# Recognizing a Mixed Polar and Nonpolar Surface on a SpoIIAA-like Protein

A surface that sets methionines and leucines beside glutamates poses a chemical problem: a binder must cover the nonpolar groups without stripping water from charges it cannot pair. Here the target is a SpoIIAA-like protein from Hymenobacteraceae, and the binder is a nanobody. All structures and binding effects described are inferred by computation, and none is observed.

Target sequence: MESKLELQPVFQNEYIKVSEDRVQRLIYVEWLQHPDSQALRDGFRRLADIVLESKSKYWLSDAKAIHYLEFADQNWLLNEMAPVLKQSQLVKFARLTTQEGMLMMDAARLYEMVGKLTALGITTQLEMFTSKEAALEWLLS

Starting nanobody: DVQLVESGGGLVQPGGSLRLSCAASESTIKHYDMAWYRQGPGEQRELVAVIFGDDDTYYADSVKGRFTISRDNAKNMVYLLMSNLRPEDTAVYYCNRFGGFPWGQGTQVTVSS

Here is the predicted structure of the unmutated complex.
């Protein structure tokens, strides 16, 4: 079956654009520019509401415009989004990043964060990709 | 999910060559970023090479010019051609999706005279 999305707009501001495919139960989030801490945190609070309200199974996040995130923001995201993921119906989360972003990723840090989520009983699978095609194939498989 | 099995390791003399293979099943590796890692005795895991979905490549400085990563999407295979091997290349080598977990069993490469 060919992976084809039928996206409807949900929300947009100057930092994020959110679309939904209700048949596939997927939200598609595009980061339009690199956010400061306030914009990042406000964006994720809105995304939390959207994912819970839509009851989506899949989340594709195009984060290629996001550069380095401060450690404090990374920790905030983990703490803020863990209860959201636990409450949600989300099965898979895919993040698109650049090749440079993947190469700069701290694998030990990522492993630690995934371990913390697993210990909290969160079963959502989280994966990183540099190809939208690979991300969609994985999400919808 | 993709299932990955490494093979091709063994004992080789310094200056020798080996080709490691990574067979994928269950799902295609087309478009995926694939990587080889290694872990030597008492050492932390080290990224060795990446082949991205667009066939662009990356190599760690320690192996650049000596190792070549490649893929055959039709056979669902990833390869690591290792040339001019040195004793410090001795390690268990793992194939995985770049950034993926968990690790497989790997394949042992031992470079010794």
């Amino acid at each position: 079956m060919e992976s084809k999305l039928e996206l409807q707009p949900v929300f947009q501001n100057e930092y994020i654009k959110v679309s939904e495919d209700r048949v596939q139960r997927l939200i598609y989030v595009e980061w339009l520019q690199h956010p400061d801490s306030q914009a990042l945190r406000d964006g994720f609070r809105r995304l939390a509401d959207i994912v819970l309200e839509s009851k989506s199974k899949y989340w594709l996040s195009d984060a290629k415009a996001i550069h380095y995130l401060e450690f404090a923001d990374q920790n905030w995201l983990l703490n803020e989004m863990a209860p959201v993921l636990k409450q949600s119906q989300l099965v898979k989360f895919a993040r698109l990043t650049t090749q440079e972003g993947m190469l700069m990723m701290d694998a030990a840090r990522l492993y630690e964060m995934v371990g913390k989520l697993t210990a909290l009983g969160i079963t959502t699978q989280l994966e990183m990709f540099t190809s939208k095609e690979a991300a969609l194939e994985w999400l919808l498989s | 999910d993709v299932q990955l099995v490494e093979s091709g390791g063994g004992l080789v003399q310094p200056g020798g060559s080996l080709r490691l293979s990574c067979a994928a099943s269950e799902s295609t590796i087309k478009h995926y970023d694939m990587a080889w890692y290694r872990q030597g005795p008492g050492e932390q895991r080290e990224l060795v090479a990446v082949i991205f979905g667009d066939d662009d490549t990356y190599y760690a400085d320690s192996v650049k010019g000596r190792f070549t990563i490649s893929r055959d999407n039709a056979k669902n295979m990833v390869y690591l051609l290792m040339s001019n091997l040195r004793p410090e290349d001795t390690a268990v080598y793992y194939c995985n999706r770049f950034g993926g977990f968990p690790w497989g069993q790997g394949t042992q490469v031992t470079v010794s005279s």

Numbering is sequential along each chain and follows no antibody scheme. Mutations are always in the binder, and the residues it contacts are the target's. Each candidate derives from the template, the best design so far.

## CDR2, CDR3 and their neighbours

Candidate 1 is Asp56Ala+Gly100Lys. Asp56 in CDR2 only grazes target Gln99, as Gly100 in CDR3 grazes target Glu127. Relative to the starting template, the pair makes a better predicted binder and is carried forward. Both contacts stay marginal and do not explain the gain, though lysine may attract the glutamate from a distance.

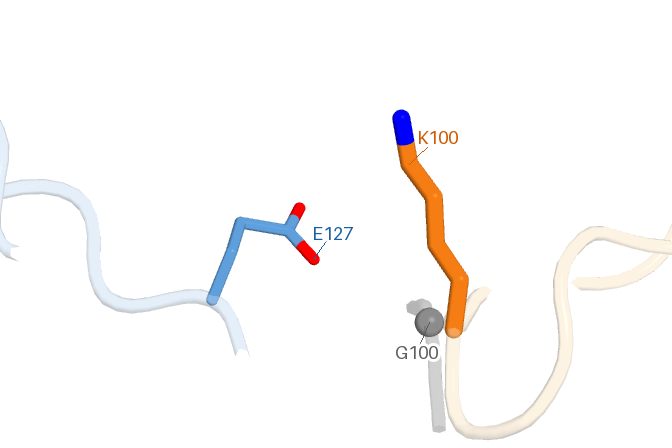
Gly100Lys beside Glu127, with the old residue gray, the new one orange and the target blue. Dashes in these pictures mark polar contacts in a single prediction; a bond that most other predictions lack is treated as absent in the text.

Candidate 2 is Asp54His+Phe98Met+Lys100His. Asp54 hydrogen-bonds to target Gln99, Phe98 covers helical Met102 and Leu103, and Lys100 lies near Glu127. The variant is predicted to bind less strongly than the template. The histidines hydrogen-bond to Gln99 and Glu127, but Met98 misses Leu103. Lost nonpolar coverage or positive charge may outweigh the added contacts.

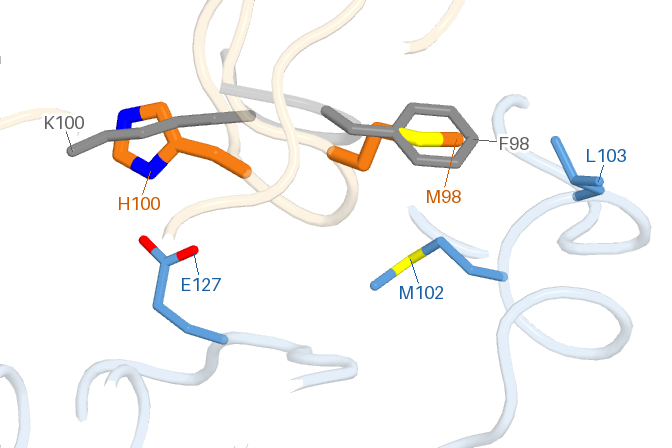
Phe98Met+Lys100His with target Met102, Leu103 and Glu127.

Candidate 3, Asp54His+Tyr58Trp+Phe98Met, repeats two of those mutations and enlarges Tyr58, which rests on target Leu103. Of template and variant, the better predicted binder is the template, by far. Trp58 and Met98 keep their predecessors' partners, while His54 leaves Gln99 for Ser131 and Glu133. These changes hardly account for so large a loss.

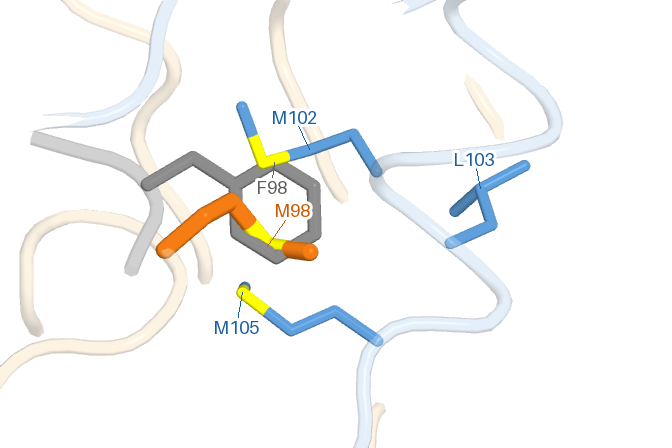
Phe98Met with target Met102, Leu103 and Met105.

Candidate 4 is Phe52Trp+Arg97His+Phe98Trp. Phe52 lies against target Gln99, Leu103 and Thr130, Arg97 forms a salt bridge with Glu127, and Phe98 covers Met102 and Leu103. The mutations make a much poorer predicted binder. Trp52 adds Met102, but Trp98 loses Leu103, the salt bridge disappears and the nanobody shifts, perhaps crowded by the larger rings.

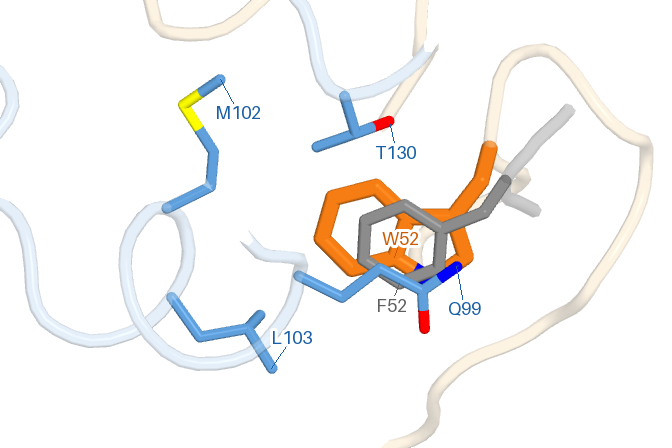
Phe52Trp with target Gln99, Met102, Leu103 and Thr130.

Candidate 5 is Lys30Glu+Tyr58Asn+Phe98Ala+Lys100Arg. The lysines skim target Glu137 and Glu127, and both rings touch Leu103. Computed binding is far weaker than the template's, and no reliable complex emerges. Removing both rings plausibly uncovers the nonpolar patch, and Glu30 may repel Glu137.

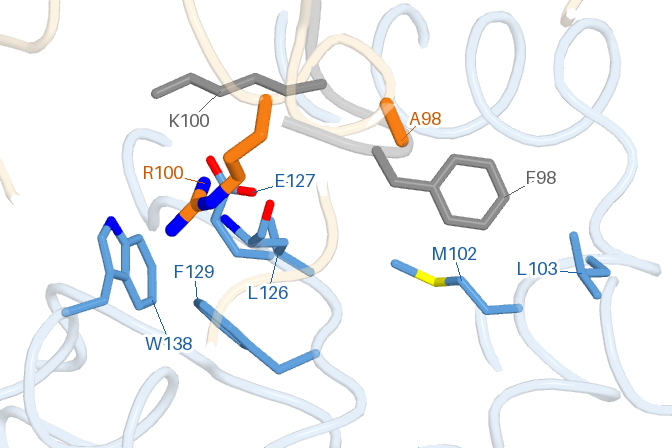
Phe98Ala+Lys100Arg, overlaid on the template's pose, near target Met102, Leu103 and Glu127.

Candidate 6 is Tyr58Trp+Phe98Ile+Gly99Leu. It alters the same two rings over target Leu103, along with Gly99, which scarcely reaches Met105. Of the two designs, the better predicted binder is the variant, which becomes the template. Trp58 keeps Leu103, Ile98 keeps Met102, and Leu99 settles among Met102, Met105, Ala107 and Leu110. Filling this nonpolar space is a likely benefit, though its effect is not isolated.

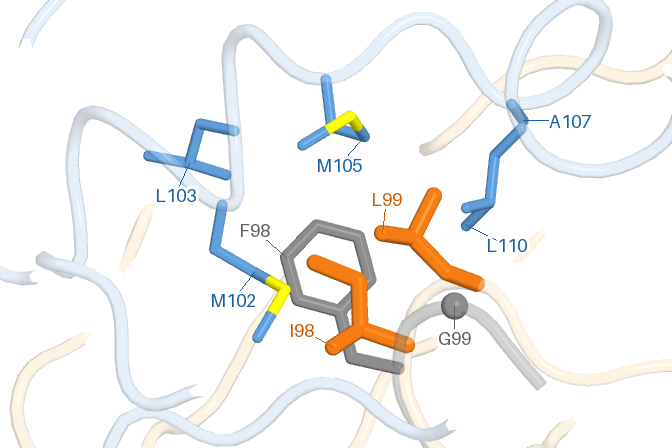
Phe98Ile+Gly99Leu with target Met102, Leu103, Met105, Ala107 and Leu110.

## The rim of the interface

Candidate 7 is His31Arg+Ala56Asp+Trp58Glu+Phe101Leu. His31 in CDR1 touches target Glu133 and Ala134, Trp58 rests on Leu103, and Ala56 and Phe101 merely brush Gln99 and Tyr111, respectively. Relative to the template, the mutations make a better predicted binder, and all are kept. Arg31 forms a salt bridge with Glu133, Leu101 fits against Tyr111 and Val114, Glu58 still touches Leu103, and Asp56 stays peripheral. Binder Tyr32 gains a hydrogen bond to Glu137, while Leu99 gives up Met102 and Met105. Charge pairing on one flank and closer packing on the other may both contribute.

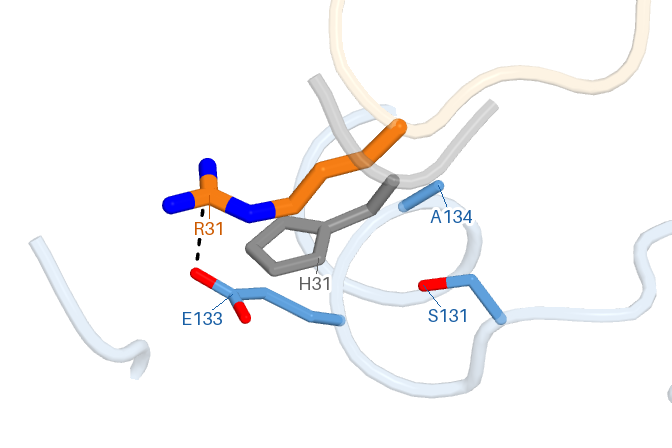
His31Arg with target Ser131, Glu133 and Ala134.

## The target strand and the adjoining helices

Candidate 8 is Asp33Leu+Ile98Val. Asp33 touches target Met102 and hydrogen-bonds to both the side chain and backbone of Thr130. Ile98 contacts Met102, Met105 and Met128, pairing backbone to backbone with the last. The variant is predicted to bind far less strongly than the template, with no dependable orientation. Leucine's side chain cannot form hydrogen bonds, and the shorter valine may also loosen packing.

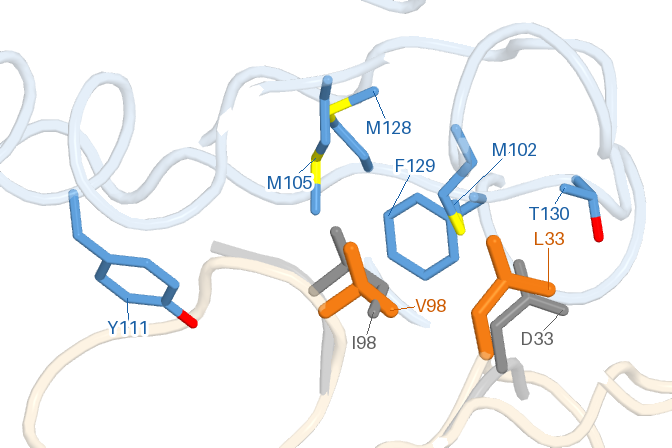
Asp33Leu+Ile98Val, overlaid on the template's pose, near target Met102, Met105, Met128 and Thr130.

Candidate 9 is Asp33Tyr+Phe52Tyr+Leu99Tyr. Asp33 and Phe52 share target Met102 and Thr130, while Leu99 now meets Leu110, Tyr111 and Met128. The better predicted binder is the template, by a wide margin. The variant cannot be placed with confidence, possibly because the tyrosines overfill the interface while the aspartate's bonds are lost.

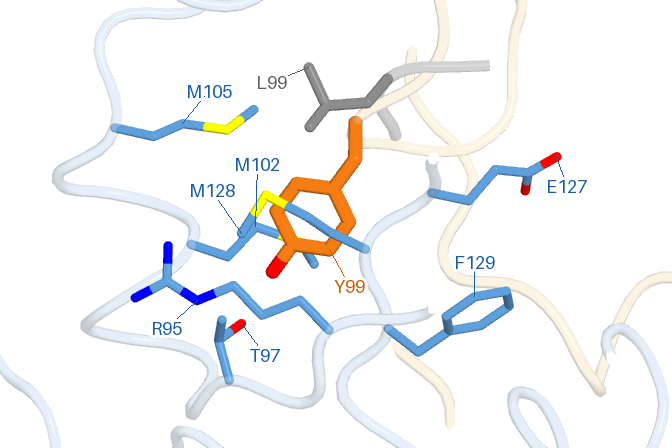
Leu99Tyr, overlaid on the template's pose, near target Met102, Met105 and Met128.

Candidate 10 is Tyr32Phe+Asn96Ser+Arg97Leu+Leu99Ile. Tyr32 hydrogen-bonds to target Glu137 and the Trp138 backbone, Asn96 bonds to Tyr111, Arg97 pairs with Glu127, and Leu99 lies against Leu110, Tyr111 and Met128. The mutations make a poorer predicted binder. Phe32 preserves the ring's packing, but these polar links all vanish. Ile99 moves toward strand residues Leu126 to Met128, and binder Ile98 loses its backbone pairing. A new salt bridge from binder Asp1 to target Lys92 apparently does not compensate.

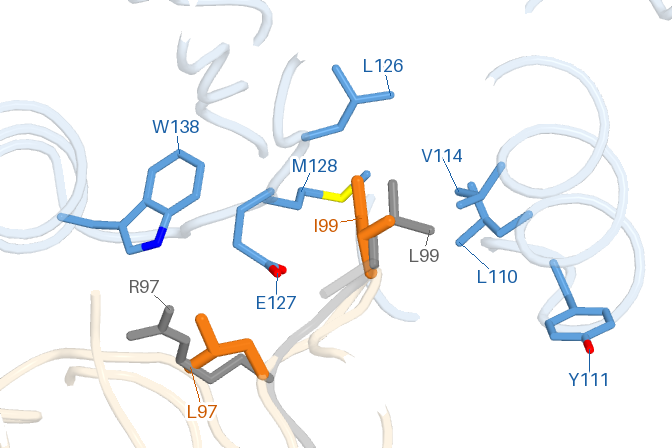
Arg97Leu+Leu99Ile with target Leu110, Tyr111, Leu126, Glu127 and Met128.

Candidate 11, Asp33Ser+Leu99Tyr, changes the aspartate bonded to target Thr130 and the leucine beside Leu110 and Tyr111. Modelled binding is far weaker than the template's. Tyr99 makes broad nonpolar contact and hydrogen-bonds to the Met102 backbone, but Ser33 loses Thr130, and binder Tyr37 and Arg97 lose contacts with Tyr111. The local gains seem to come at the expense of the wider fit.

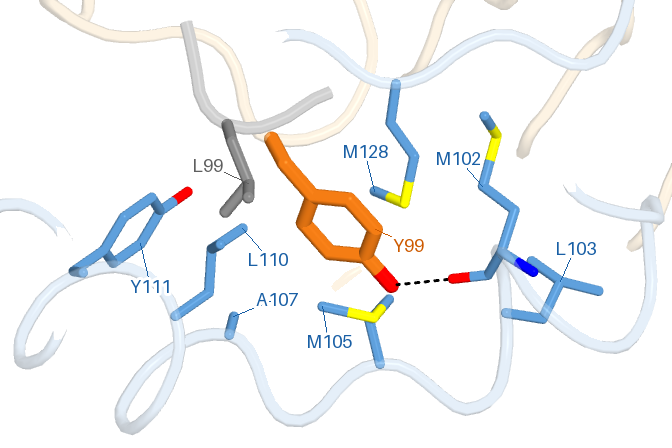
Leu99Tyr, with the template overlaid on the new pose, near target Met102, Met105, Leu110 and Tyr111.

Candidate 12 is Tyr32Ile+Asp33Thr+Lys100Arg. Tyr32 sits against target Phe129, Ala134, Glu137 and Trp138, Asp33 holds Thr130, and Lys100 contacts Glu127 and Tyr111. Of the two designs, the template is expected to be much the better binder. No trustworthy complex emerges, and the branched side chains may be poor substitutes for CDR1's ring and carboxylate.

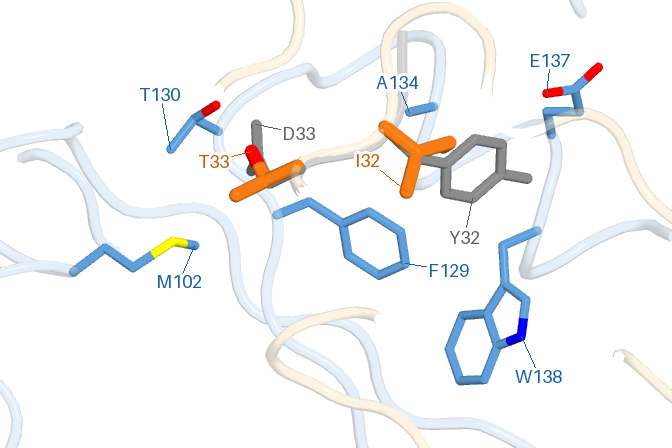
Tyr32Ile+Asp33Thr, overlaid on the template's pose, near target Phe129, Thr130, Glu137 and Trp138.

Candidate 13 is Asp56Trp+Arg97Leu+Leu99Phe+Leu101Gly. Asp56 skims target Gln99, Arg97 pairs with Glu127, and both leucines touch Tyr111. The mutations make a far poorer predicted binder. Trp56 reaches Gln99 and Phe99 spreads over the methionines, but Leu97 hardly meets Glu127 and Gly101 has no steady partner. Losing the salt bridge and the packing around Tyr111 probably outweighs the aromatic contacts.

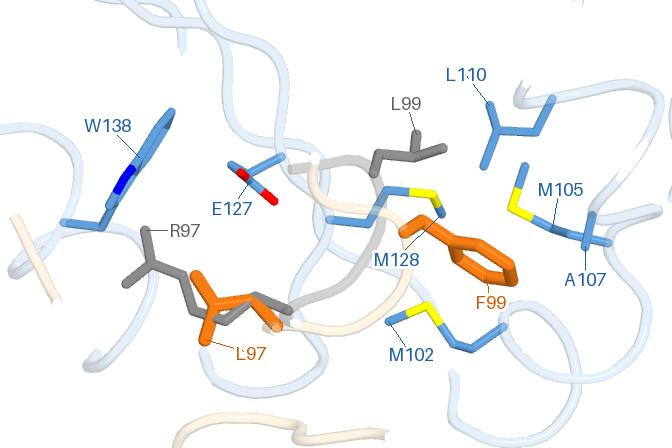
Arg97Leu+Leu99Phe with target Met102, Met105, Leu110, Glu127 and Met128.

Candidate 14 is Asp33Leu+Leu99Thr+Leu101Phe. Asp33 bonds to target Thr130, and the leucines together cover Leu110, Tyr111, Val114 and Met128. The variant is predicted to bind far less strongly than the template, and its placement is uncertain. A nonpolar group at a polar site, and the reverse at position 99, may be responsible.

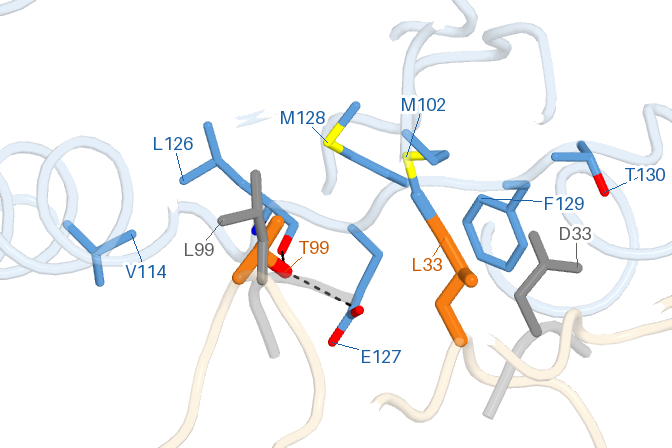
Asp33Leu+Leu99Thr with target Met102, Met128 and Thr130.

## Around target Gln99 and Glu127

Candidate 15 is Asp33Met+Phe52Asn+Arg97Leu. Asp33 holds target Thr130, Phe52 spans Gln99, Met102, Leu103 and Thr130, and Arg97 pairs with Glu127. The better predicted binder is by far the template. The variant finds no convincing position, plausibly because hydrogen bonds, ring packing and a charge pair are removed together.

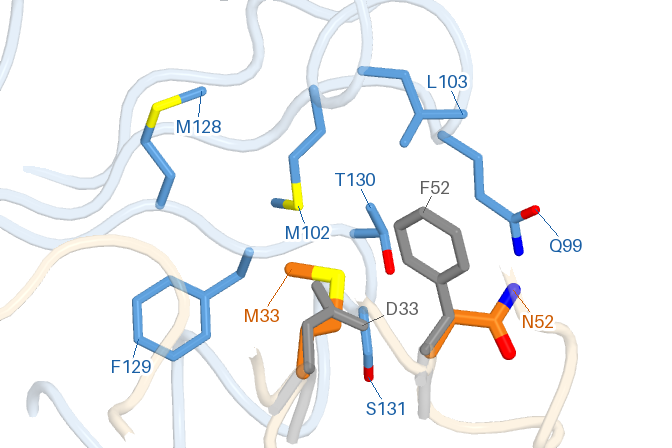
Asp33Met+Phe52Asn, overlaid on the template's pose, near target Gln99, Met102, Leu103 and Thr130.

Candidate 16 is Phe52Tyr+Asp54Tyr+Leu99Ser. Phe52 touches target Gln99 and its neighbours, Asp54 hydrogen-bonds to Gln99, and Leu99 adjoins Leu110, Tyr111 and Met128. The mutations make a much poorer predicted binder, without a well-defined complex. The tyrosines may crowd the helix, while serine would leave nonpolar space unfilled.

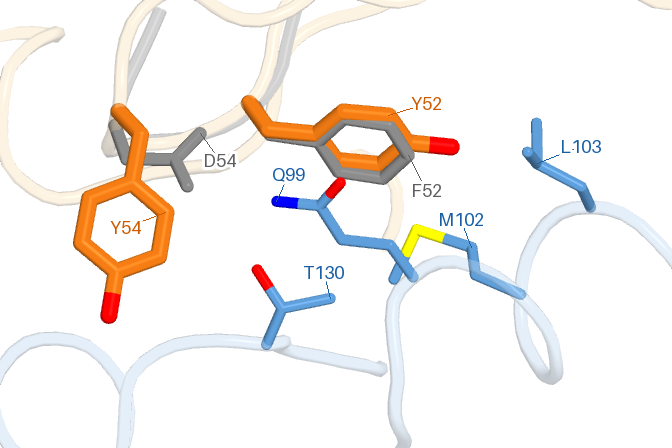
Phe52Tyr+Asp54Tyr, overlaid on the template's pose, near target Gln99, Met102, Leu103 and Thr130.

Candidate 17 is Thr28Ser+Asp56Thr+Lys100Glu. Thr28 and Asp56 brush target Glu137 and Gln99, respectively, while Lys100 lies against Glu127 and bonds to Tyr111 through its own backbone. Computed binding is far weaker than the template's. Thr56 gains a hydrogen bond to Gln99, but Glu100 puts negative charge beside Glu127, and contacts with Tyr111 and Glu137 are lost elsewhere. Repulsion is a likely cause.

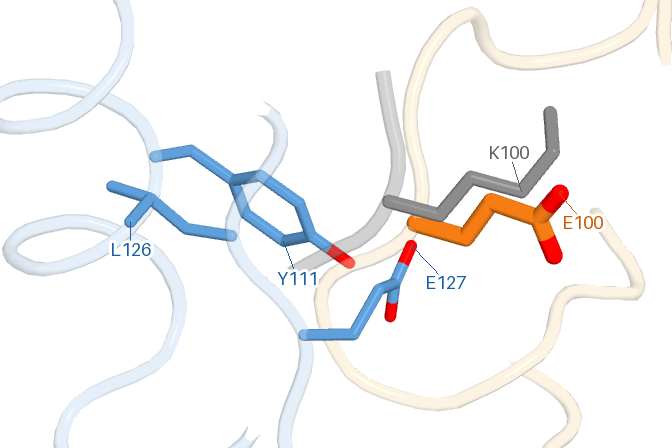
Lys100Glu with target Tyr111, Leu126 and Glu127.

## The interface as a whole

The best design is candidate 7, predicted to bind far better than the start. It carries His31Arg+Tyr58Glu+Phe98Ile+Gly99Leu+Gly100Lys+Phe101Leu, with position 56 back at aspartate.

Final nanobody: DVQLVESGGGLVQPGGSLRLSCAASESTIKRYDMAWYRQGPGEQRELVAVIFGDDDTEYADSVKGRFTISRDNAKNMVYLLMSNLRPEDTAVYYCNRILKLPWGQGTQVTVSS

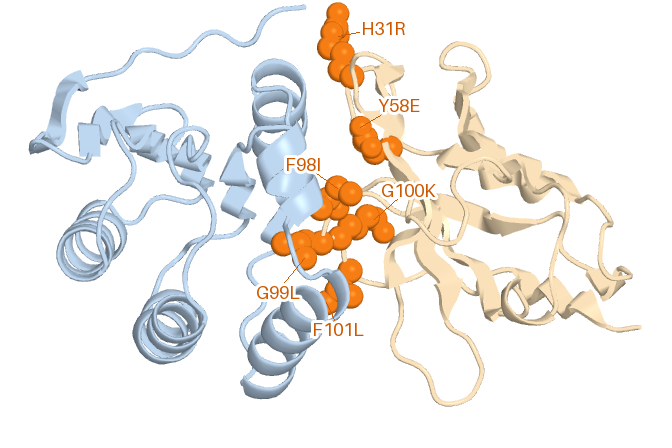
The final complex, with the target pale blue, the binder pale orange and side chains that differ from the start as orange spheres.

Because mutations always come in groups, preferences at single positions remain inferences. The predictions favor aliphatic side chains at binder positions 98, 99 and 101, covering the target's methionines, Leu110, Tyr111 and Val114, with Phe52 over Met102 and Leu103. They also favor positive charge facing the glutamates: Arg31 at target Glu133, and Arg97 and Lys100 at Glu127. Binder Asp33, Tyr32 and Asp54 supply hydrogen bonds to Thr130, Glu137 and Gln99, respectively, whereas positions 56 and 58 accept varied chemistry.

Every candidate that replaces Asp33, Phe52 or Arg97 is predicted to bind more weakly. The predictions also argue against an acid at position 100, and against trading Leu99 for an aromatic or small polar residue. They favor added nonpolar contact where the surrounding hydrogen bonds and charge pairs stay intact.